The target is the Nitrosopumilus output domain-containing protein.

Target sequence: MTCLIERSMNEARKALVVLAIEKTLLEVGKATYDEVLGKLYEDYGCYLADCYEKPEYLAHVLEELYGPNHVIIIESIKKYLAETGAQEDISQFIIKISE

Starting binder: QSEEEREALKFIIALIAIALEKMEKGASDETIESVYNAIQAFKEVFDDSEYREALDEMAKQLKLLRDNPGERYDEYVDKFGKAAKRLRELA

Structure prediction before any mutation:
């Protein structure tokens, strides 16, 4: 039961991270959203949900596409997640995406 | 219901509320798929049939949203929202 709950919680945490990333990227623009998703797939064979466990993939793609301005995008993702009150539940994602 | 189940229920209810807000503005395939997977996983957490039925209805509407983009979008979102309300009332 505890193992089942933890697996289920991880699916929910992934969904929250997808929502936060998507909201942030779409606020920049649809083209930004499409470029990032495309680059994630091209470089790592992955989707937004995979960034929950591999935040460095998203950070690398954002830096490659947008240079030093990528930090603004990362900080916006973190701000959205903090506003949901879920930052403790996803603390490893928040830590790793900033490294 | 254990403390662990109660905390899990609170989390999925909060996620569902955030997802519903996004869906009312138009949700991407990535969002729909991720929320669908979370809801399907959470059906396994609860033995109570009323919780499972509410989660099943939400999953059904998410699948319809993904598979049938167009003018019925608002209908599927409305049904998802009603099932989410039922889940909140059970909690």
């Amino acid at each position: 039961m505890t193992c089942l709950i933890e697996r289920s919680m991880n699916e929910a945490r992934k969904a929250l991270v997808v929502l936060a990333i998507e909201k942030t990227l779409l606020e920049v623009g649809k083209a930004t959203y499409d470029e990032v998703l495309g680059k994630l797939y091209e470089d790592y064979g992955c989707y937004l949900a995979d960034c929950y466990e591999k935040p460095e993939y998203l950070a690398h793609v954002l830096e490659e596409l947008y240079g030093p301005n990528h930090v603004i995008i990362i900080e916006s993702i973190k701000k959205y997640l903090a506003e949901t009150g879920a930052q403790e539940d996803i603390s490893q994602f928040i830590i790793k995406i900033s490294e | 219901q254990s403390e662990e189940e109660r905390e899990a229920l609170k989390f999925i209810i909060a996620l569902i509320a955030i997802a519903l807000e996004k869906m009312e503005k138009g949700a991407s395939d990535e969002t729909i798929e991720s929320v669908y997977n979370a809801i399907q996983a959470f059906k396994e957490v609860f033995d109570d049939s009323e919780y499972r039925e509410a989660l099943d209805e939400m999953a059904k509407q998410l699948k319809l949203l993904r598979d049938n983009p167009g003018e019925r979008y608002d209908e599927y979102v409305d049904k998802f929202g009603k099932a989410a309300k039922r889940l909140r009332e059970l909690a």

All structures and outcomes described here are computed predictions, not measurements.

## Trial 1: A8V/E30R

The predicted outcome of A8V/E30R for engagement of the target is a large loss. Binder position 8, in helix 1, rests on target Met9 either way. In helix 2, Glu30 lies against target Leu37 and Leu48 and hydrogen-bonds to the Leu48 backbone, whereas arginine only meets Tyr47. Losing that bond is a plausible cause, and the starting binder remains the parent.

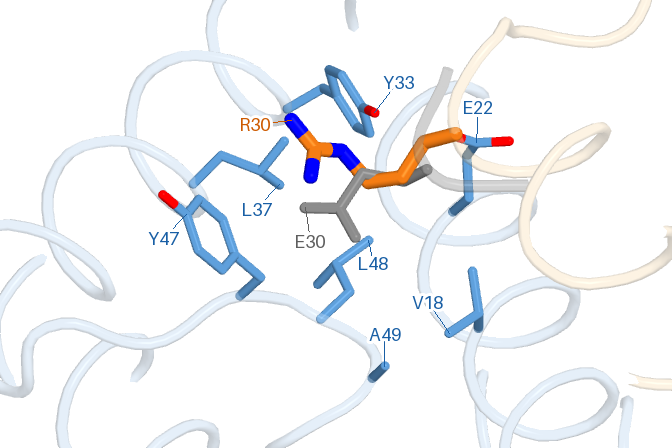
E30R near target Leu37, Tyr47 and Leu48, with the old side chain gray, the new one orange and target residues blue. Only one of the repeated predictions is pictured each time, with dashes for its possible hydrogen bonds; only those that persist from model to model count as bonds in the text.

## Trial 2: E4V/A19S

Consider E4V/A19S. Relative to the parent, predicted affinity is lowered. Both substitutions are in helix 1: Val4 sits against target Ile5, which glutamate only grazes, and Ser19 is as marginal to target Leu19 as alanine. These contacts do not explain the decline.

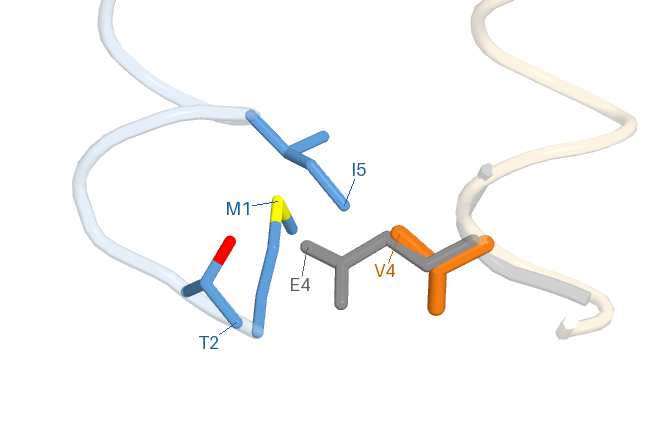
E4V beside target Met1, Thr2 and Ile5.

## Trial 3: T31K/E44I

The T31K/E44I variant is expected to bind far less tightly than the parent. In binder helix 2, Thr31 touches target Leu19 and hydrogen-bonds to Glu22, while binder Glu44 lies on target Leu4. The variant cannot be placed reliably on the target, so its contacts and the responsible substitution are unknown.

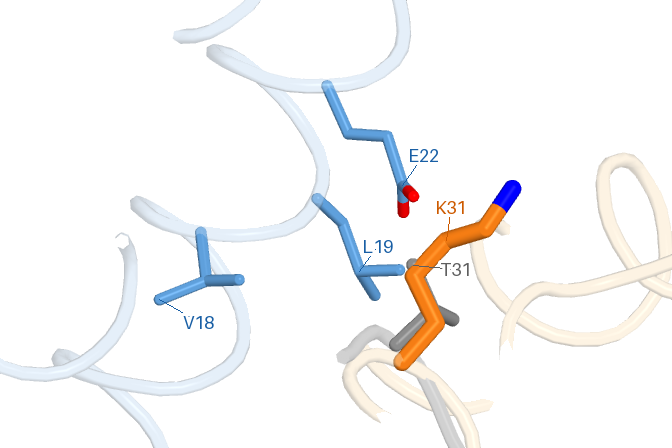
T31K with target Val18, Leu19 and Glu22.

## Trial 4: E4G/E5A/E44D

Think of E4G/E5A/E44D as a downgrade to predicted binding. Binder positions 4 and 5 only skim target Ile5, before and after. The shorter Asp44 nearly loses target Leu4, although binder Val45 picks it up. Reduced reach may matter, as may glycine's tendency to loosen a helix.

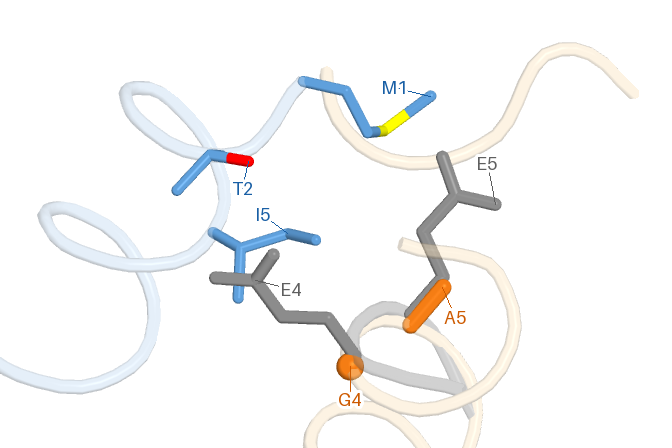
E4G and E5A near target Met1, Thr2 and Ile5.

## Trial 5: N37Q/F42L

For N37Q/F42L, the computed outcome is a large loss. Binder position 37 stays peripheral to target Glu11. Phe42 in helix 2 covers target Ser8, Met9 and Ala12, but leucine only brushes Ser8. The binder shifts, and its Phe11 and Leu15 leave target Ala12, suggesting that the ring helps seat both helices.

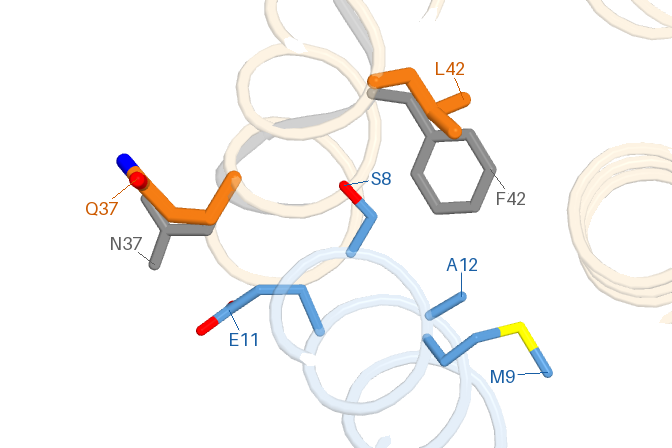
F42L and N37Q facing target Ser8, Met9, Glu11 and Ala12.

## Trial 6: F11D/A38I/A41K

With F11D/A38I/A41K, modelled affinity falls below the parent's. Phe11 in helix 1 spans target Met9, Ala12, Arg13 and Asp89, whereas aspartate finds no lasting partner. In helix 2, Ile38 keeps target Glu11 but loses Ala12, and Lys41 gives up alanine's backbone hydrogen bond to target Ser8. The binder moves, perhaps because a charge replaces a nonpolar anchor while two small residues grow bulky.

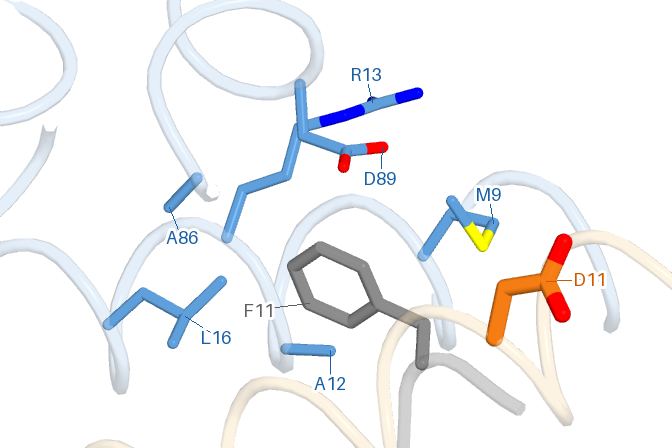
F11D with target Met9, Ala12, Arg13 and Asp89.

## Trial 7: A8V/F11L/T31A

The A8V/F11L/T31A variant is expected to bind more tightly, and it becomes the parent. Val8 stays on target Met9. Leu11 keeps target Met9, Ala12 and Asp89 and trades Arg13 for Leu16, a natural partner for an aliphatic side chain. Ala31 surrenders threonine's hydrogen bond to target Glu22, but the binder gains others, from its Ser28 backbone to Glu22 and from its Glu30 to the target Ala49 backbone. Smaller residues may let the helices settle better, though no substitution can be credited alone.

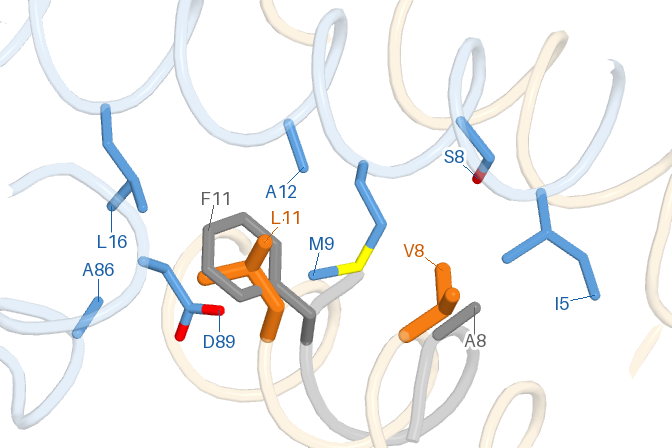
F11L and A8V against target Met9, Ala12, Leu16 and Asp89.

## Trial 8: L11Y/E44K

L11Y/E44K amounts to a severe downgrade in predicted binding. Tyr11 keeps leucine's partners and adds a hydrogen bond to target Asp89. In this parent, however, binder Glu44 forms a salt bridge with target Arg7, which lysine cannot make; it lies on Leu4 instead. Binder Glu7 also nears the like-charged target Asp89. These electrostatic costs may outweigh the new bond.

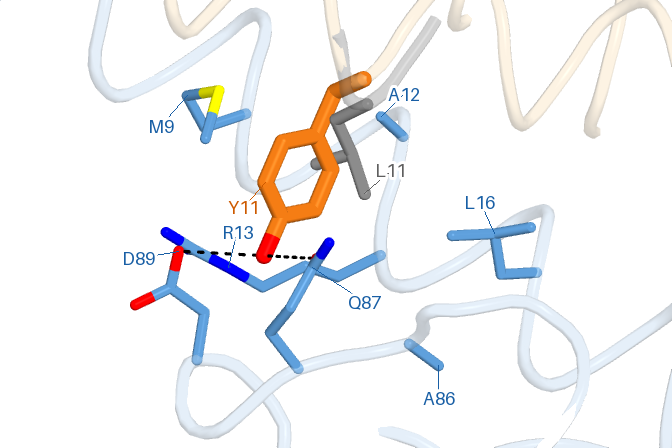
L11Y among target Met9, Ala12, Leu16 and Asp89.

## Trial 9: E4M/E30L/E44V

The modelled result of E4M/E30L/E44V is a large loss of engagement. Met4 touches target Ile5 as glutamate does. Leu30 cannot hydrogen-bond to the backbone of target Leu48 and Ala49 and only grazes Val18 and Tyr33, while Val44 forfeits the salt bridge to target Arg7. Helix 2 thus loses a polar tether near each end, the likely cost.

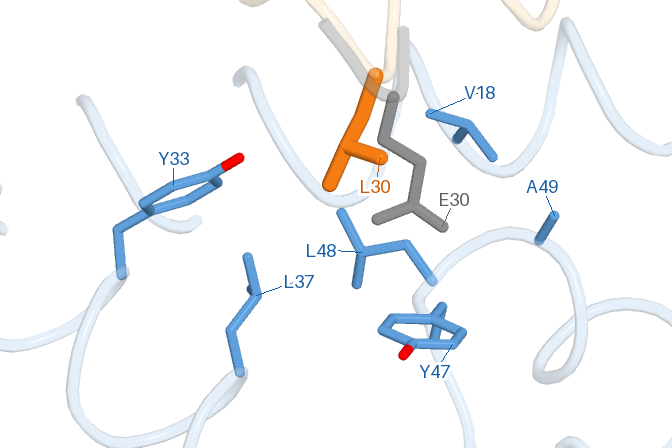
E30L near target Val18, Tyr33, Leu48 and Ala49.

## Trial 10: A14I/D78R

Consider A14I/D78R. Predicted affinity is raised, and the variant becomes the parent. In helix 1, Ala14 hardly reaches target Thr84, whereas the larger isoleucine settles against it. Binder Val8 and Val45 also gain target Ser8. Position 78, in helix 4, has no consistent partner either way, so added nonpolar contact is the likelier explanation, though an indirect effect of charge remains possible.

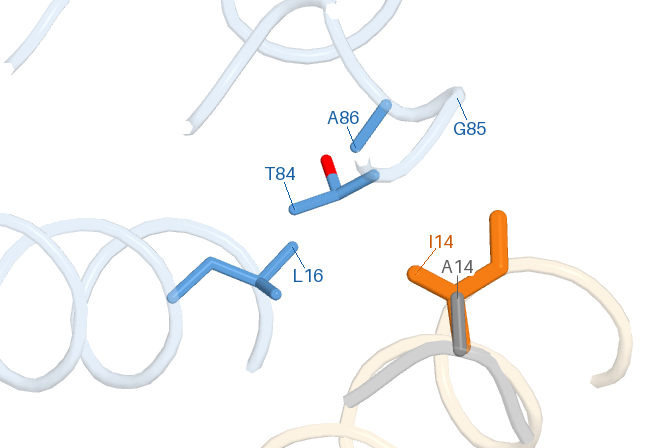
A14I beside target Leu16, Thr84, Gly85 and Ala86.

## Trial 11: S28D/V35I

S28D/V35I is expected to bind much less tightly than the parent. Ser28, in the binder loop between helices 1 and 2, hydrogen-bonds to target Glu22 through both backbone and side chain. Aspartate keeps the backbone bond and gains one to target Tyr33, but sets a negative charge beside Glu22. Ile35 reaches target Leu19 better than valine, yet binder Glu30 loses its bond to target Ala49. Repulsion or crowding could be responsible.

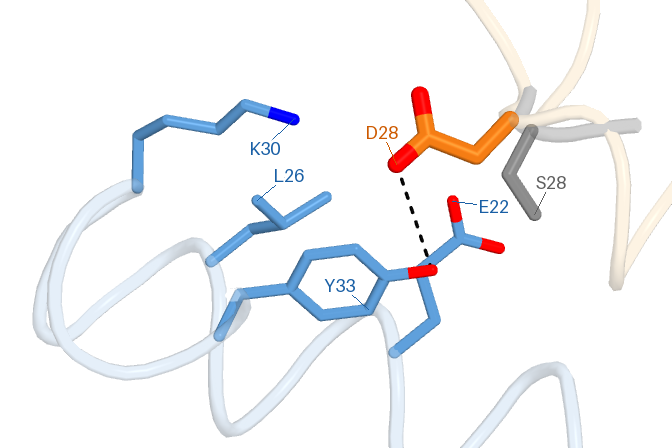
S28D with target Glu22, Leu26 and Tyr33.

## Trial 12: K25E/E30R/S34P

Think of K25E/E30R/S34P as a step down in computed binding. At the end of helix 1, Glu25 turns repulsion from target Lys23 into a salt bridge. But Arg30, now on target Tyr33 and Leu37, abandons both bonds to the target backbone. Pro34 retains serine's contacts with target Ala15 and Val18, though proline may distort helix 2. The new ion pair apparently cannot compensate.

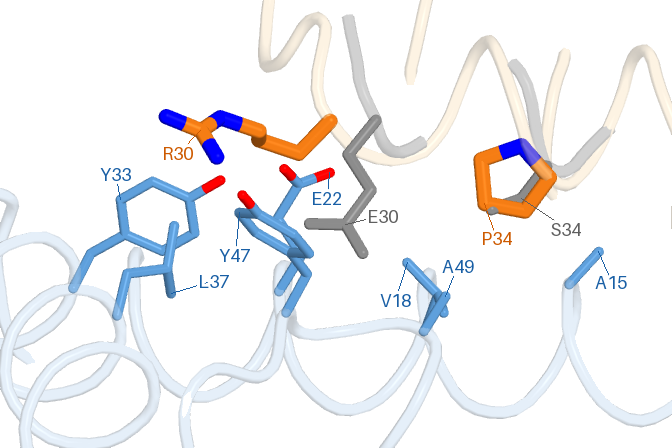
E30R and S34P near target Ala15, Val18, Tyr33 and Leu37.

## Trial 13: I12N/K25E

The predicted outcome of I12N/K25E is a loss. Ile12 in helix 1 scarcely touches target Ala12, while asparagine meets Ser8 and Met9 and hydrogen-bonds to Ser8. Glu25 forms no salt bridge with target Lys23 this time. Binder Leu11 loses target Ala12, so the new polar contact may come at the expense of nonpolar fit.

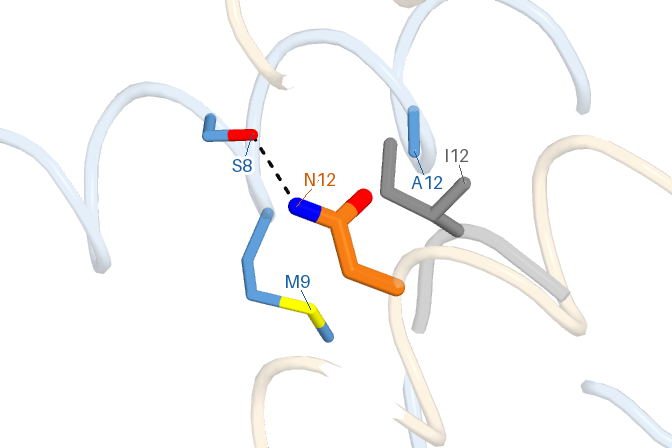
I12N near target Ser8, Met9 and Ala12, with the old binder superimposed on the new pose.

## Trial 14: L11K/E21L/A41L

With L11K/E21L/A41L, modelled affinity is sharply lowered. Lys11 forms a salt bridge with target Asp89 and a hydrogen bond to the Gly85 backbone, but leaves Met9, Ala12 and Leu16. Binder position 21 loses a faint contact with target Tyr80, and Leu41 adds target Arg7 to alanine's Ser8 and Glu11. The binder shifts, as in trial 6, again suggesting that position 11 should be nonpolar, position 41 small, or both.

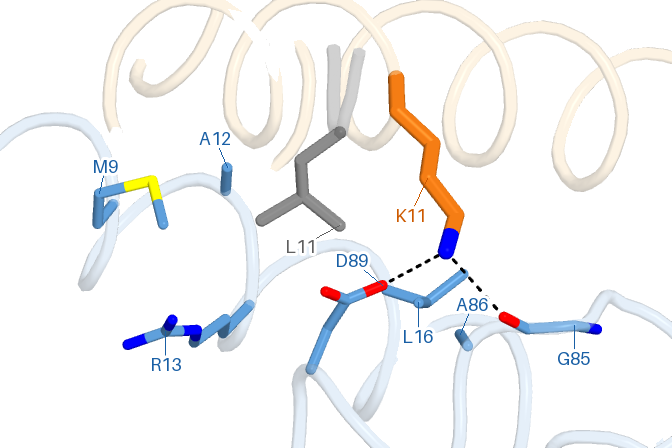
L11K with target Met9, Ala12, Leu16, Gly85 and Asp89.

## Trial 15: L11V/E30Q

The L11V/E30Q variant is expected to bind less tightly than the parent. The shorter Val11 keeps target Met9 and Asp89 but misses Ala12 and Leu16. Gln30 preserves the hydrogen bond to the target Leu48 backbone but not to Ala49. Both changes are conservative, yet each sheds contacts that probably matter.

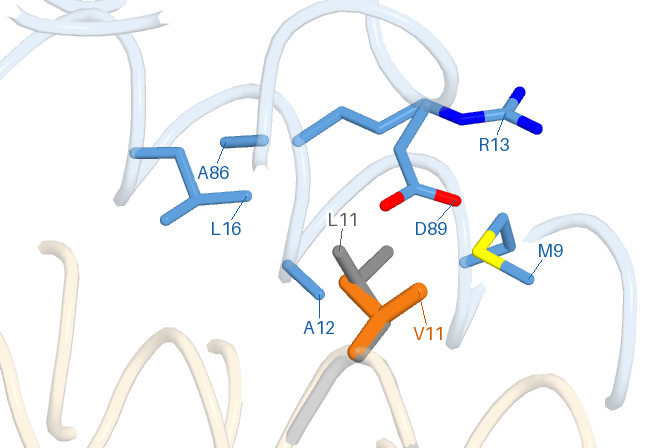
L11V facing target Met9, Ala12, Leu16 and Asp89.

## Trial 16: E4D/S28G/S34V

E4D/S28G/S34V is a downgrade to predicted binding. Asp4 keeps target Ile5 but loses the hydrogen bond that this parent's Glu4 makes to the Met1 backbone. Gly28 holds target Glu22 through its backbone only, and Val34 meets target Ala15 and Val18 just as serine does. The two missing hydrogen bonds offer a reasonable explanation.

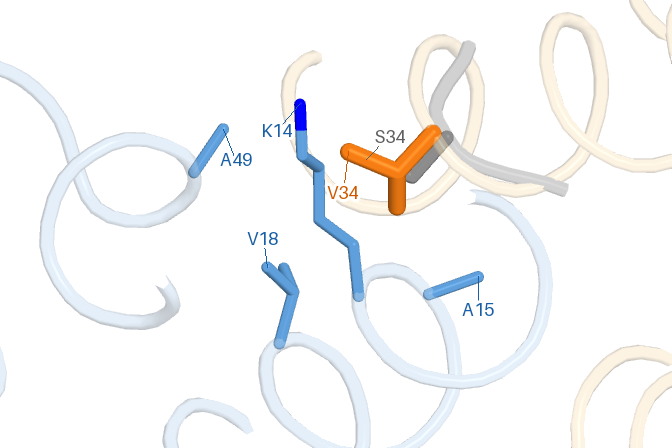
S34V beside target Ala15 and Val18.

## What the target favors

The best design, from trial 10, carries A8V/F11L/A14I/T31A/D78R. It is predicted to bind better than the starting binder, through a confidently modelled interface.

Final binder: QSEEEREVLKLIIILIAIALEKMEKGASDEAIESVYNAIQAFKEVFDDSEYREALDEMAKQLKLLRDNPGERYDEYVRKFGKAAKRLRELA

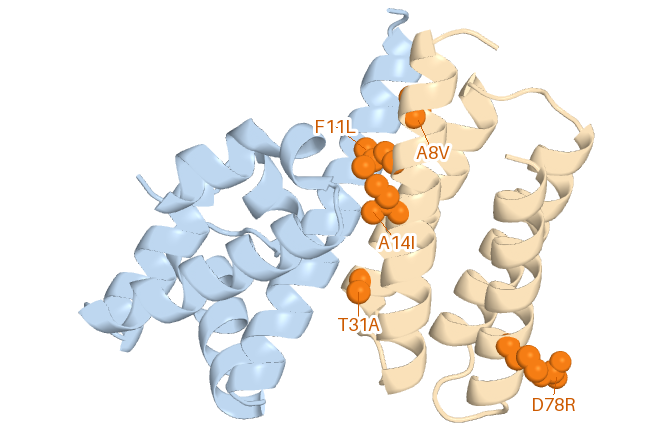
The final complex, with the target pale blue, the binder pale orange and the substituted side chains as orange spheres.

The predictions favor a nonpolar face on binder helix 1. Val8, Leu11 and Leu15 cover target Met9, Ala12 and Leu16, while Ile14 and Ile18 reach target Thr84. Leucine appears to suit position 11, since variants with a shorter, charged or tyrosine side chain there all fare worse. Along helix 2, the models favor small residues at 31, 34, 38 and 41, and retention of Phe42.

Polar contacts frame this surface: binder Lys22 and Ser28 with target Glu22, binder Glu30 with the backbone of target Leu48 and Ala49, and binder Glu44 with target Arg7. Every variant replacing binder Glu4, Glu30 or Glu44 is predicted to be weaker, though always with other substitutions present. The predictions argue against an acid next to target Glu22, a base at binder position 44, and new polar bonds gained at the cost of the nonpolar fit around target Ala12.